# Nanobody substitutions against a bacterial DUF5659 domain-containing protein

Target sequence: MENGDVGGKDIYRTKDLSEAAALTAKGAKLLRLEQEQNFYWFVFADKNSCEHSSNAYWAGELQVDAKEYATSIKTLKDRLFARR

Starting nanobody, numbered sequentially like the target: QVQLQESGGGLVQAGGSLRLSCAASGRTSSIKSVGWFRQAPGKEREFVAAISWSGDSTKYVDSVKGRFTISRDNSKNTVYLEMNSLKPEDTAVYYCGADLFFDEAIDVEQFYDYWGQGTQVTVSS

A model of the two together, with the target as the first chain:
């Protein structure tokens, strides 16, 4: 398996709403929600970019616009509500 | 701004009953619904029951229907989970969560913004 050959499957997923909202506020593209029994995965495009932002988020170093973040939280909850 | 505290857990024999309480404090006017979830060792958190703050919407996981009843006391900002006919499979830490967005019983943990610290329920056979 070639180290750079990821085939077009280039996704990052998380179940943490706050992380997903931070990624969304940084401009990550949400591709879909994947249902599990009691939660959904938020599935984003561009794994490398999302991993970079996620690492910064969990380290307490990610900078986002406060209004964008608040809007992202609300938008993601609306998406979850619509799919349930 | 919203604090939740569970109480009422303990050790009980199979077939017994317990009543859990979820007492809300702080800015309780922001609460739209409350849900109970449980987590057994080595397992993911599982939905148990939820109630809208209005009381018009309730939901239960199938395994507890007919045995558990969720209710709300408007005067005390408290949600109760009455658990009857308890089985060893009900053994878990029980958590209550508060949702600030939707006045509807919701079985998806990601809707809940505030959580209590949990109360242990142990059902011996």

All structures and binding outcomes here are computed predictions, with no experiments behind them.

## CDR3 along the target's strand and helix

Q: Does V108Q/Q110Y leave predicted binding unchanged?

A: No, it goes down. In the binder's CDR3 loop, V108 rests against target Y40, while Q110 lies against target F39 and Y40 and hydrogen-bonds to the backbone of K15 and Y40. The candidate cannot be placed reliably. Tyrosine may be unable to copy glutamine's bonds, though either substitution could be responsible. The starting design remains the parent sequence.

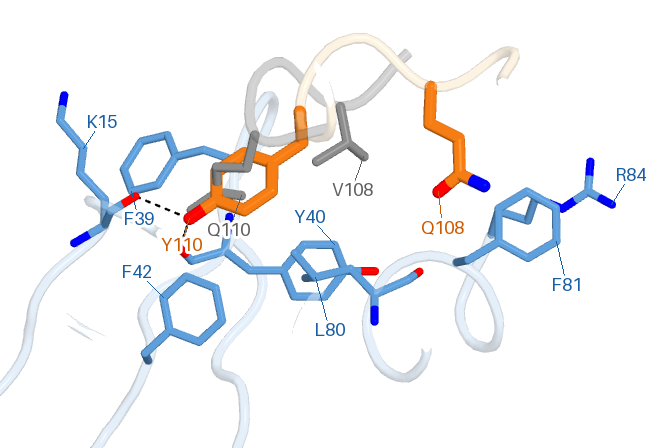
V108Q/Q110Y near target K15, F39 and Y40, with old side chains gray, new ones orange and target residues blue. These views use one predicted model apiece and draw its polar contacts as dashes; only those that persist from model to model count as bonds in the text.

Q: What does F102I/D113N do to predicted affinity?

A: It reduces it. Binder F102 lies against K77 and F81 on a target helix, and binder D113 forms a salt bridge with that lysine. Removing both the ring and the negative charge plausibly loosens this grip, but the candidate's position is too uncertain to show new contacts.

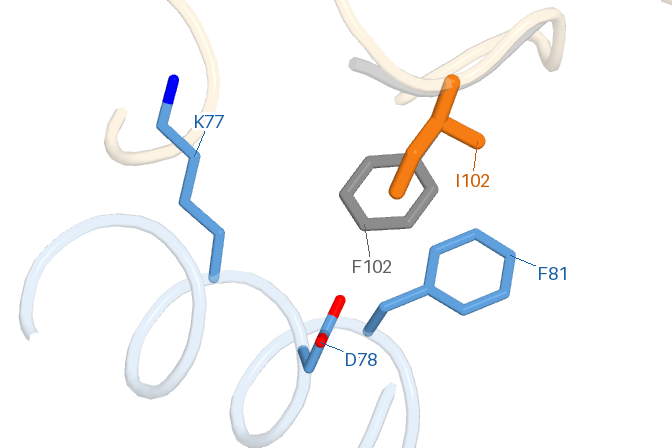
F102I, overlaid on the parent's pose, near target K77, D78 and F81.

Q: Does Q110K/F111G make the nanobody a weaker binder?

A: Yes, weaker in the prediction, with no dependable docking. Binder F111 covers target L80 and F81, and glycine has no side chain to replace it. Lysine at 110 also trades a neutral hydrogen-bonding amide for a positive charge near target K15. Either could hurt.

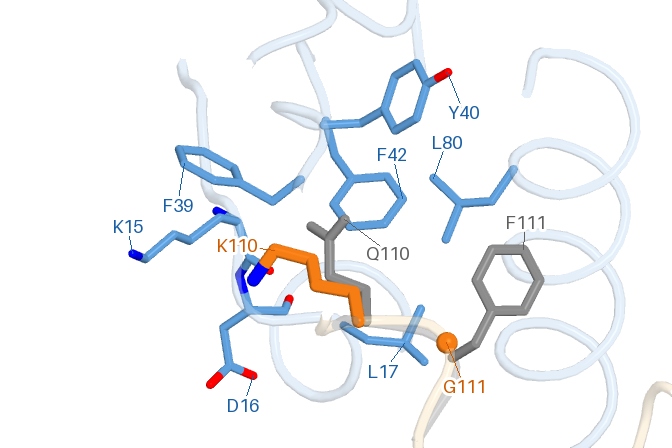
Q110K/F111G, overlaid on the parent's pose, near target K15, F39, Y40 and L80.

Q: Does F101I/E109N compromise recognition of the target?

A: No, predicted recognition is about the same, and the parent sequence is kept. Binder I101 leans on target K77 as F101 does. N109 loses its contact with target F39 but keeps the backbone-to-backbone hydrogen bond with N38, which needs no particular side chain. The backbone of binder D107 also gains a bond to N38.

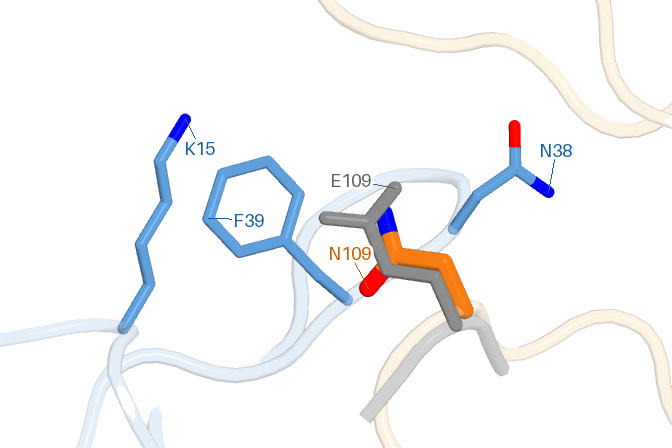
E109N beside target K15, N38 and F39.

## Around target K77 and F81

Q: Is I106V/F111Q something I'd regret ordering, binding-wise?

A: No, predicted binding improves greatly, and this becomes the parent sequence. Binder I106 has no consistent contact, whereas the smaller V106 settles against target F81. Q111 gives up target L80 but keeps F81 and its backbone bond to K77, and adds a hydrogen bond to K77's backbone. Elsewhere, binder D99 gains a salt bridge with K77, and D107's backbone bonds to target N38. The loop may be better seated overall, but neither substitution can take the credit alone.

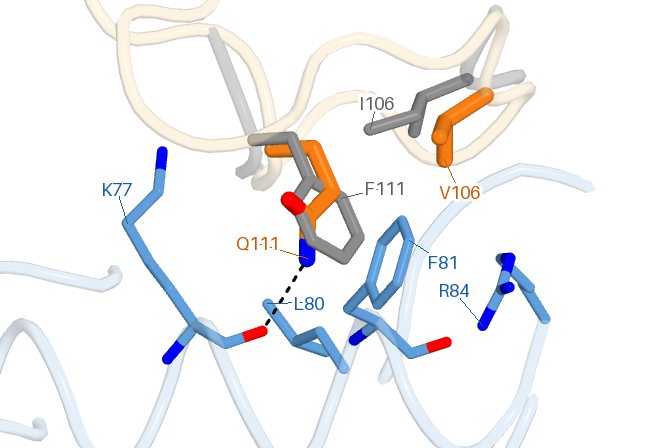
I106V/F111Q near target K77, L80, F81 and R84.

Q: Does F101E/D113V leave predicted binding unchanged?

A: No, it falls sharply. Binder F101 lies along target K74 and K77, whose long hydrocarbon stems suit a nonpolar partner. E101 forms a salt bridge with K77 but loses that packing, while V113 only grazes K77 and cannot keep aspartate's salt bridge. Moving the negative charge apparently does not make up for these losses.

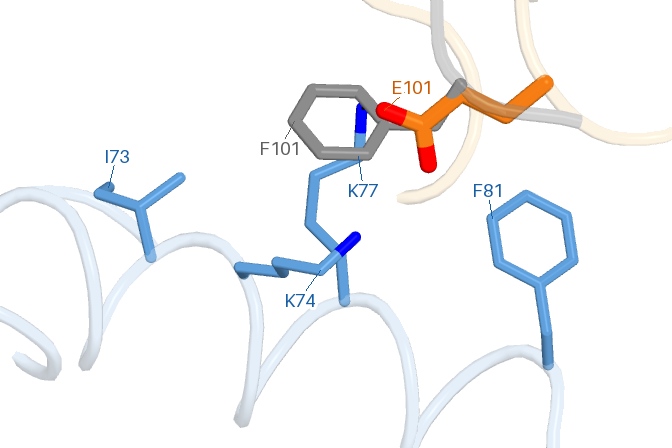
F101E near target I73, K74, K77 and F81.

Q: What does F102Q/D113Q do to predicted affinity?

A: It reduces it greatly, and the model finds no trustworthy pose. In the current parent sequence, F102 spans target K77, D78 and F81, and D113 pairs with K77. Glutamine offers neither a flat nonpolar face nor a charge, so both ways of holding the helix probably suffer.

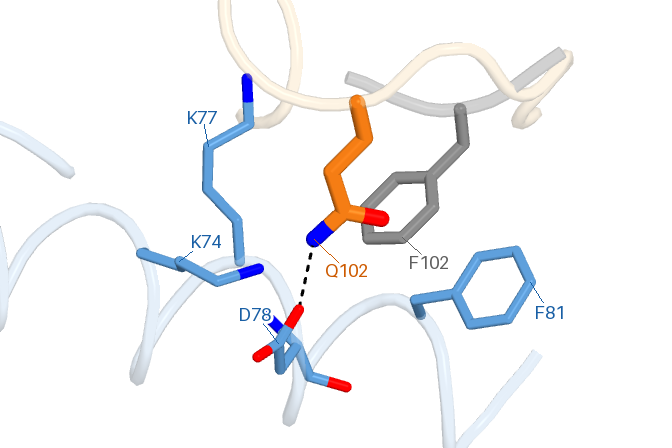
F102Q near target K74, K77, D78 and F81.

Q: Does D99Q/E104Y make the nanobody a weaker binder?

A: Yes, much weaker by prediction. Binder D99 forms a salt bridge with target K77. Binder E104 forms one with target R84 and also rests against F81 and R84. The candidate's placement is unreliable, but removing these acids from a positively charged surface is a likely cause.

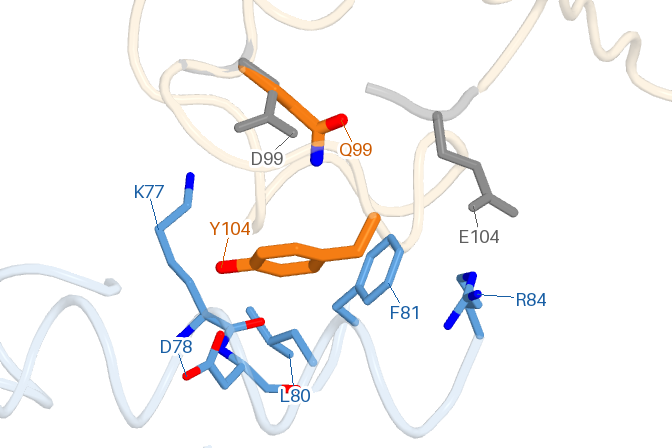
D99Q/E104Y, overlaid on the parent's pose, near target K77, F81 and R84.

Q: Does F101P/F102W compromise recognition of the target?

A: Yes, predicted recognition is badly compromised. Binder P101 loses target K74 and hardly reaches K77, and proline may also distort the loop. W102 still meets target K77 and F81 but no longer D78, so the larger ring adds no new partner.

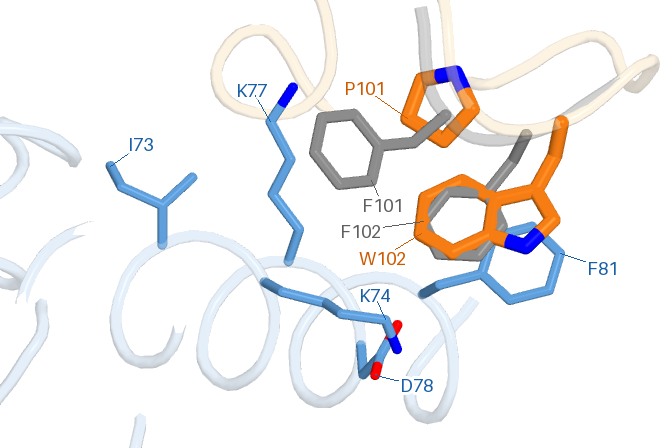
F101P/F102W near target K74, K77, D78 and F81.

## Between target Y40 and R84

Q: Is E104Y/Q110I something I'd regret ordering?

A: Probably, since predicted binding gets much worse and no pose is convincing. Tyrosine again removes the charge that binder E104 offers target R84. Isoleucine's side chain cannot form the hydrogen bonds that binder Q110 makes to the backbone of target K15 and Y40, so both ends of this patch presumably lose polar contacts.

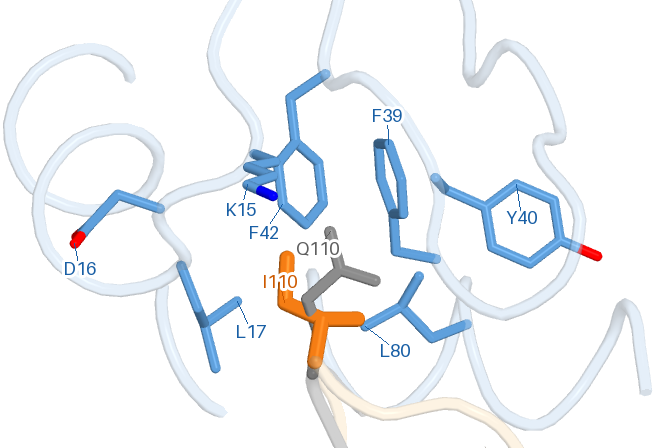
Q110I, overlaid on the parent's pose, near target K15, F39 and Y40.

Q: Does D107I/V108L leave predicted binding unchanged?

A: No, it drops steeply. Binder D107 bonds to target N38 through its backbone, and V108 sits against target Y40. In principle isoleucine and leucine could keep both contacts, yet the candidate has no reliable placement. The contacts do not explain this result.

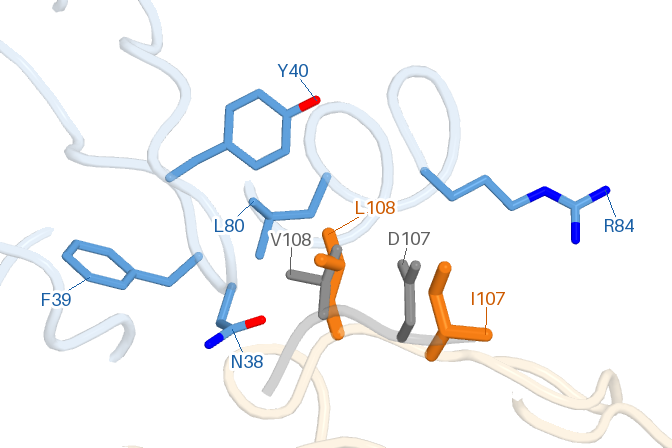
D107I/V108L near target N38, Y40, L80 and R84.

Q: What does F102Y/Q110D do to predicted affinity?

A: It reduces it greatly, leaving the docking uncertain. Tyrosine adds a hydroxyl to the binder ring that faces target K77, D78 and F81. Aspartate is shorter than binder Q110 and cannot donate hydrogen bonds to the target backbone. That seems the harsher change, but the pair does not separate them.

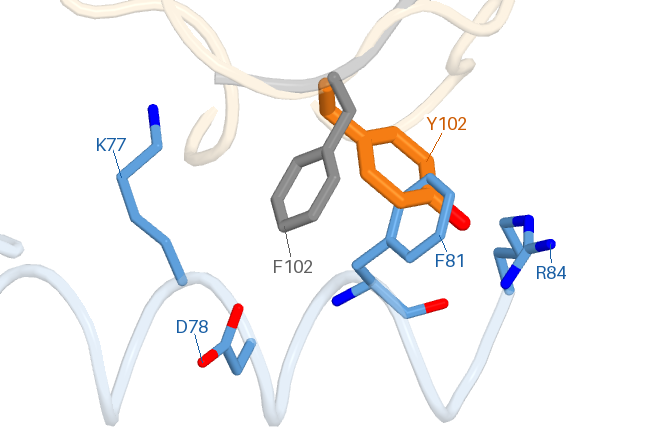
F102Y, overlaid on the parent's pose, near target K77, D78, F81 and R84.

## Around target L80 and N38

Q: Does D107E/Q111L make the nanobody a weaker binder?

A: No, a stronger one by prediction, and it becomes the parent sequence. Binder L111 gives up glutamine's hydrogen bonding but nestles against target K77, L80 and F81. E107 only brushes target N38, where D107's backbone made a bond. Salt bridges from binder framework residue E44 to target K15 and from binder D99 to K77 disappear, as does F102's contact with target D78. Better nonpolar coverage may outweigh these losses, though leucine is not tested alone.

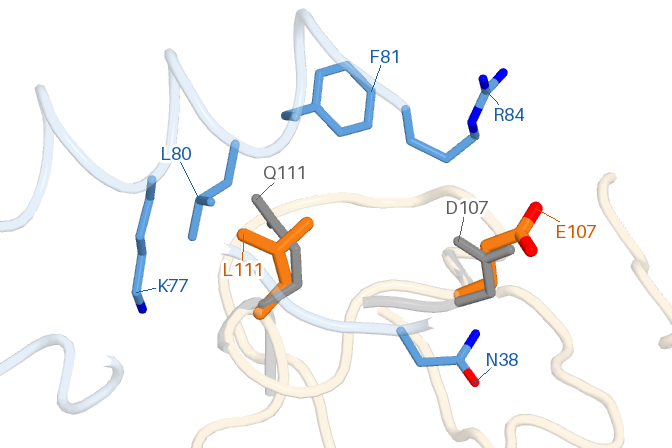
D107E/Q111L near target N38, K77, L80 and F81.

Q: Does D56G/V108I compromise recognition of the target?

A: No, predicted recognition improves, and both substitutions join the parent sequence. Binder I108 keeps valine's contacts with target Y40 and R84 and also reaches L80, while binder E104 gains packing against R84. Position 56, in CDR2, has no lasting target contact before or after. Isoleucine's extra carbon is the more visible explanation, but an indirect effect of glycine remains possible.

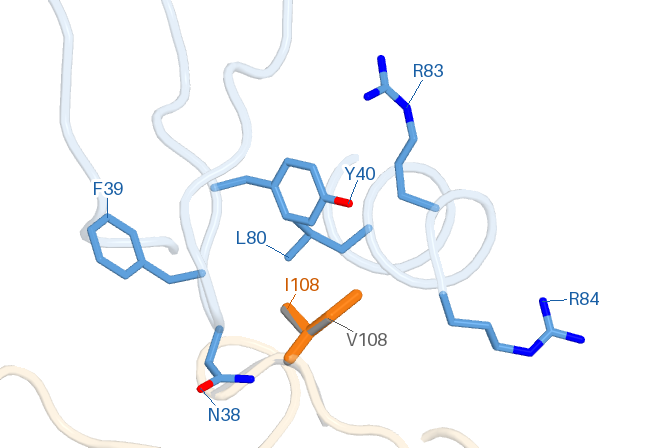
V108I near target Y40, L80 and R84.

Q: Is E109M/L111K something I'd regret ordering?

A: Probably, as predicted binding gets far worse. Binder M109 preserves the backbone bond with target N38 and the contact with F39. K111, however, keeps only target F81, losing K77 and L80. Binder I108 gains target N38 but leaves L80, F102 loses K77, and E104 loses its packing with F81. A positive charge on this nonpolar patch beside target K77 plausibly unsettles the loop.

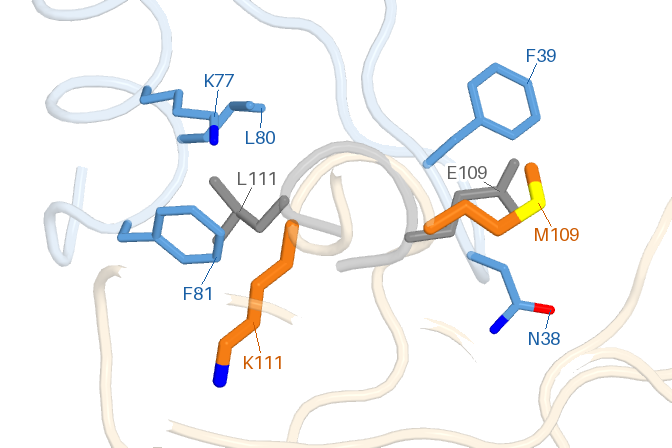
E109M/L111K near target N38, F39, K77, L80 and F81.

## The F81 face of the helix

Q: Does F102Q/V106I leave predicted binding unchanged?

A: No, it goes down, and the parent sequence stays. Binder Q102 keeps target F81 but loses K77, while I106 touches F81 as valine does. Binder F101 trades target K74 for D78 and F81, and I108 loses L80. The loop appears to shift, perhaps because the ring at 102 is gone, although the bulkier residue at 106 may contribute.

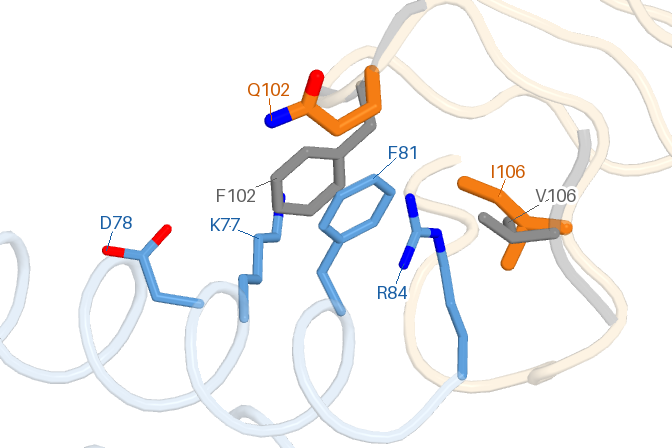
F102Q/V106I near target K77, D78, F81 and R84.

## What this target wants

The best design carries D56G/I106V/D107E/V108I/F111L relative to the start. Its predicted binding is far better, and its interface is modelled with confidence.

Final sequence: QVQLQESGGGLVQAGGSLRLSCAASGRTSSIKSVGWFRQAPGKEREFVAAISWSGGSTKYVDSVKGRFTISRDNSKNTVYLEMNSLKPEDTAVYYCGADLFFDEAVEIEQLYDYWGQGTQVTVSS

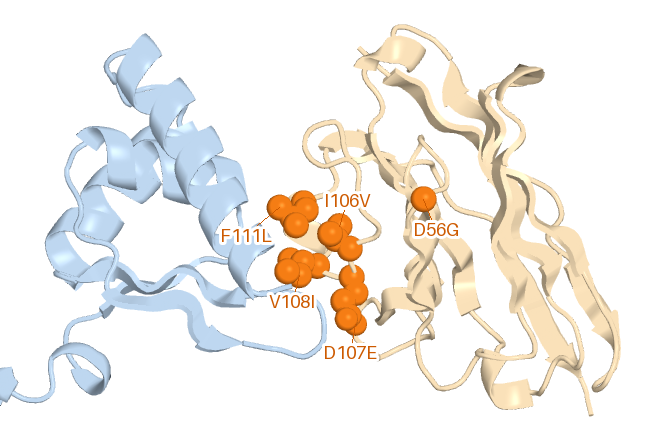
The final complex, with the target pale blue, the binder pale orange and side chains that differ from the start as orange spheres.

The predictions favor a CDR3 that covers target Y40, L80, F81 and the stems of K74 and K77 with nonpolar side chains. In the binder, that means F101, F102, V106, I108 and L111. Isoleucine seems tolerable at 101, and glutamine at 111 also appears in an improved candidate.

Around this core, they favor binder acids E104 and D113 opposite target R84 and K77, and Q110 for hydrogen bonds to the backbone of target K15 and Y40. Binder F47, E107 and E109 hold target N38 through their backbones in the final model, so those bonds depend less directly on side-chain chemistry.

The predictions disfavor replacing binder F102, E104, Q110 or D113, since every candidate that does so fares worse. They also argue against glutamate or proline at 101, glycine or lysine at 111, and the D107I/V108L pair. Because every substitution is tested with a partner, these preferences for individual positions remain inferences.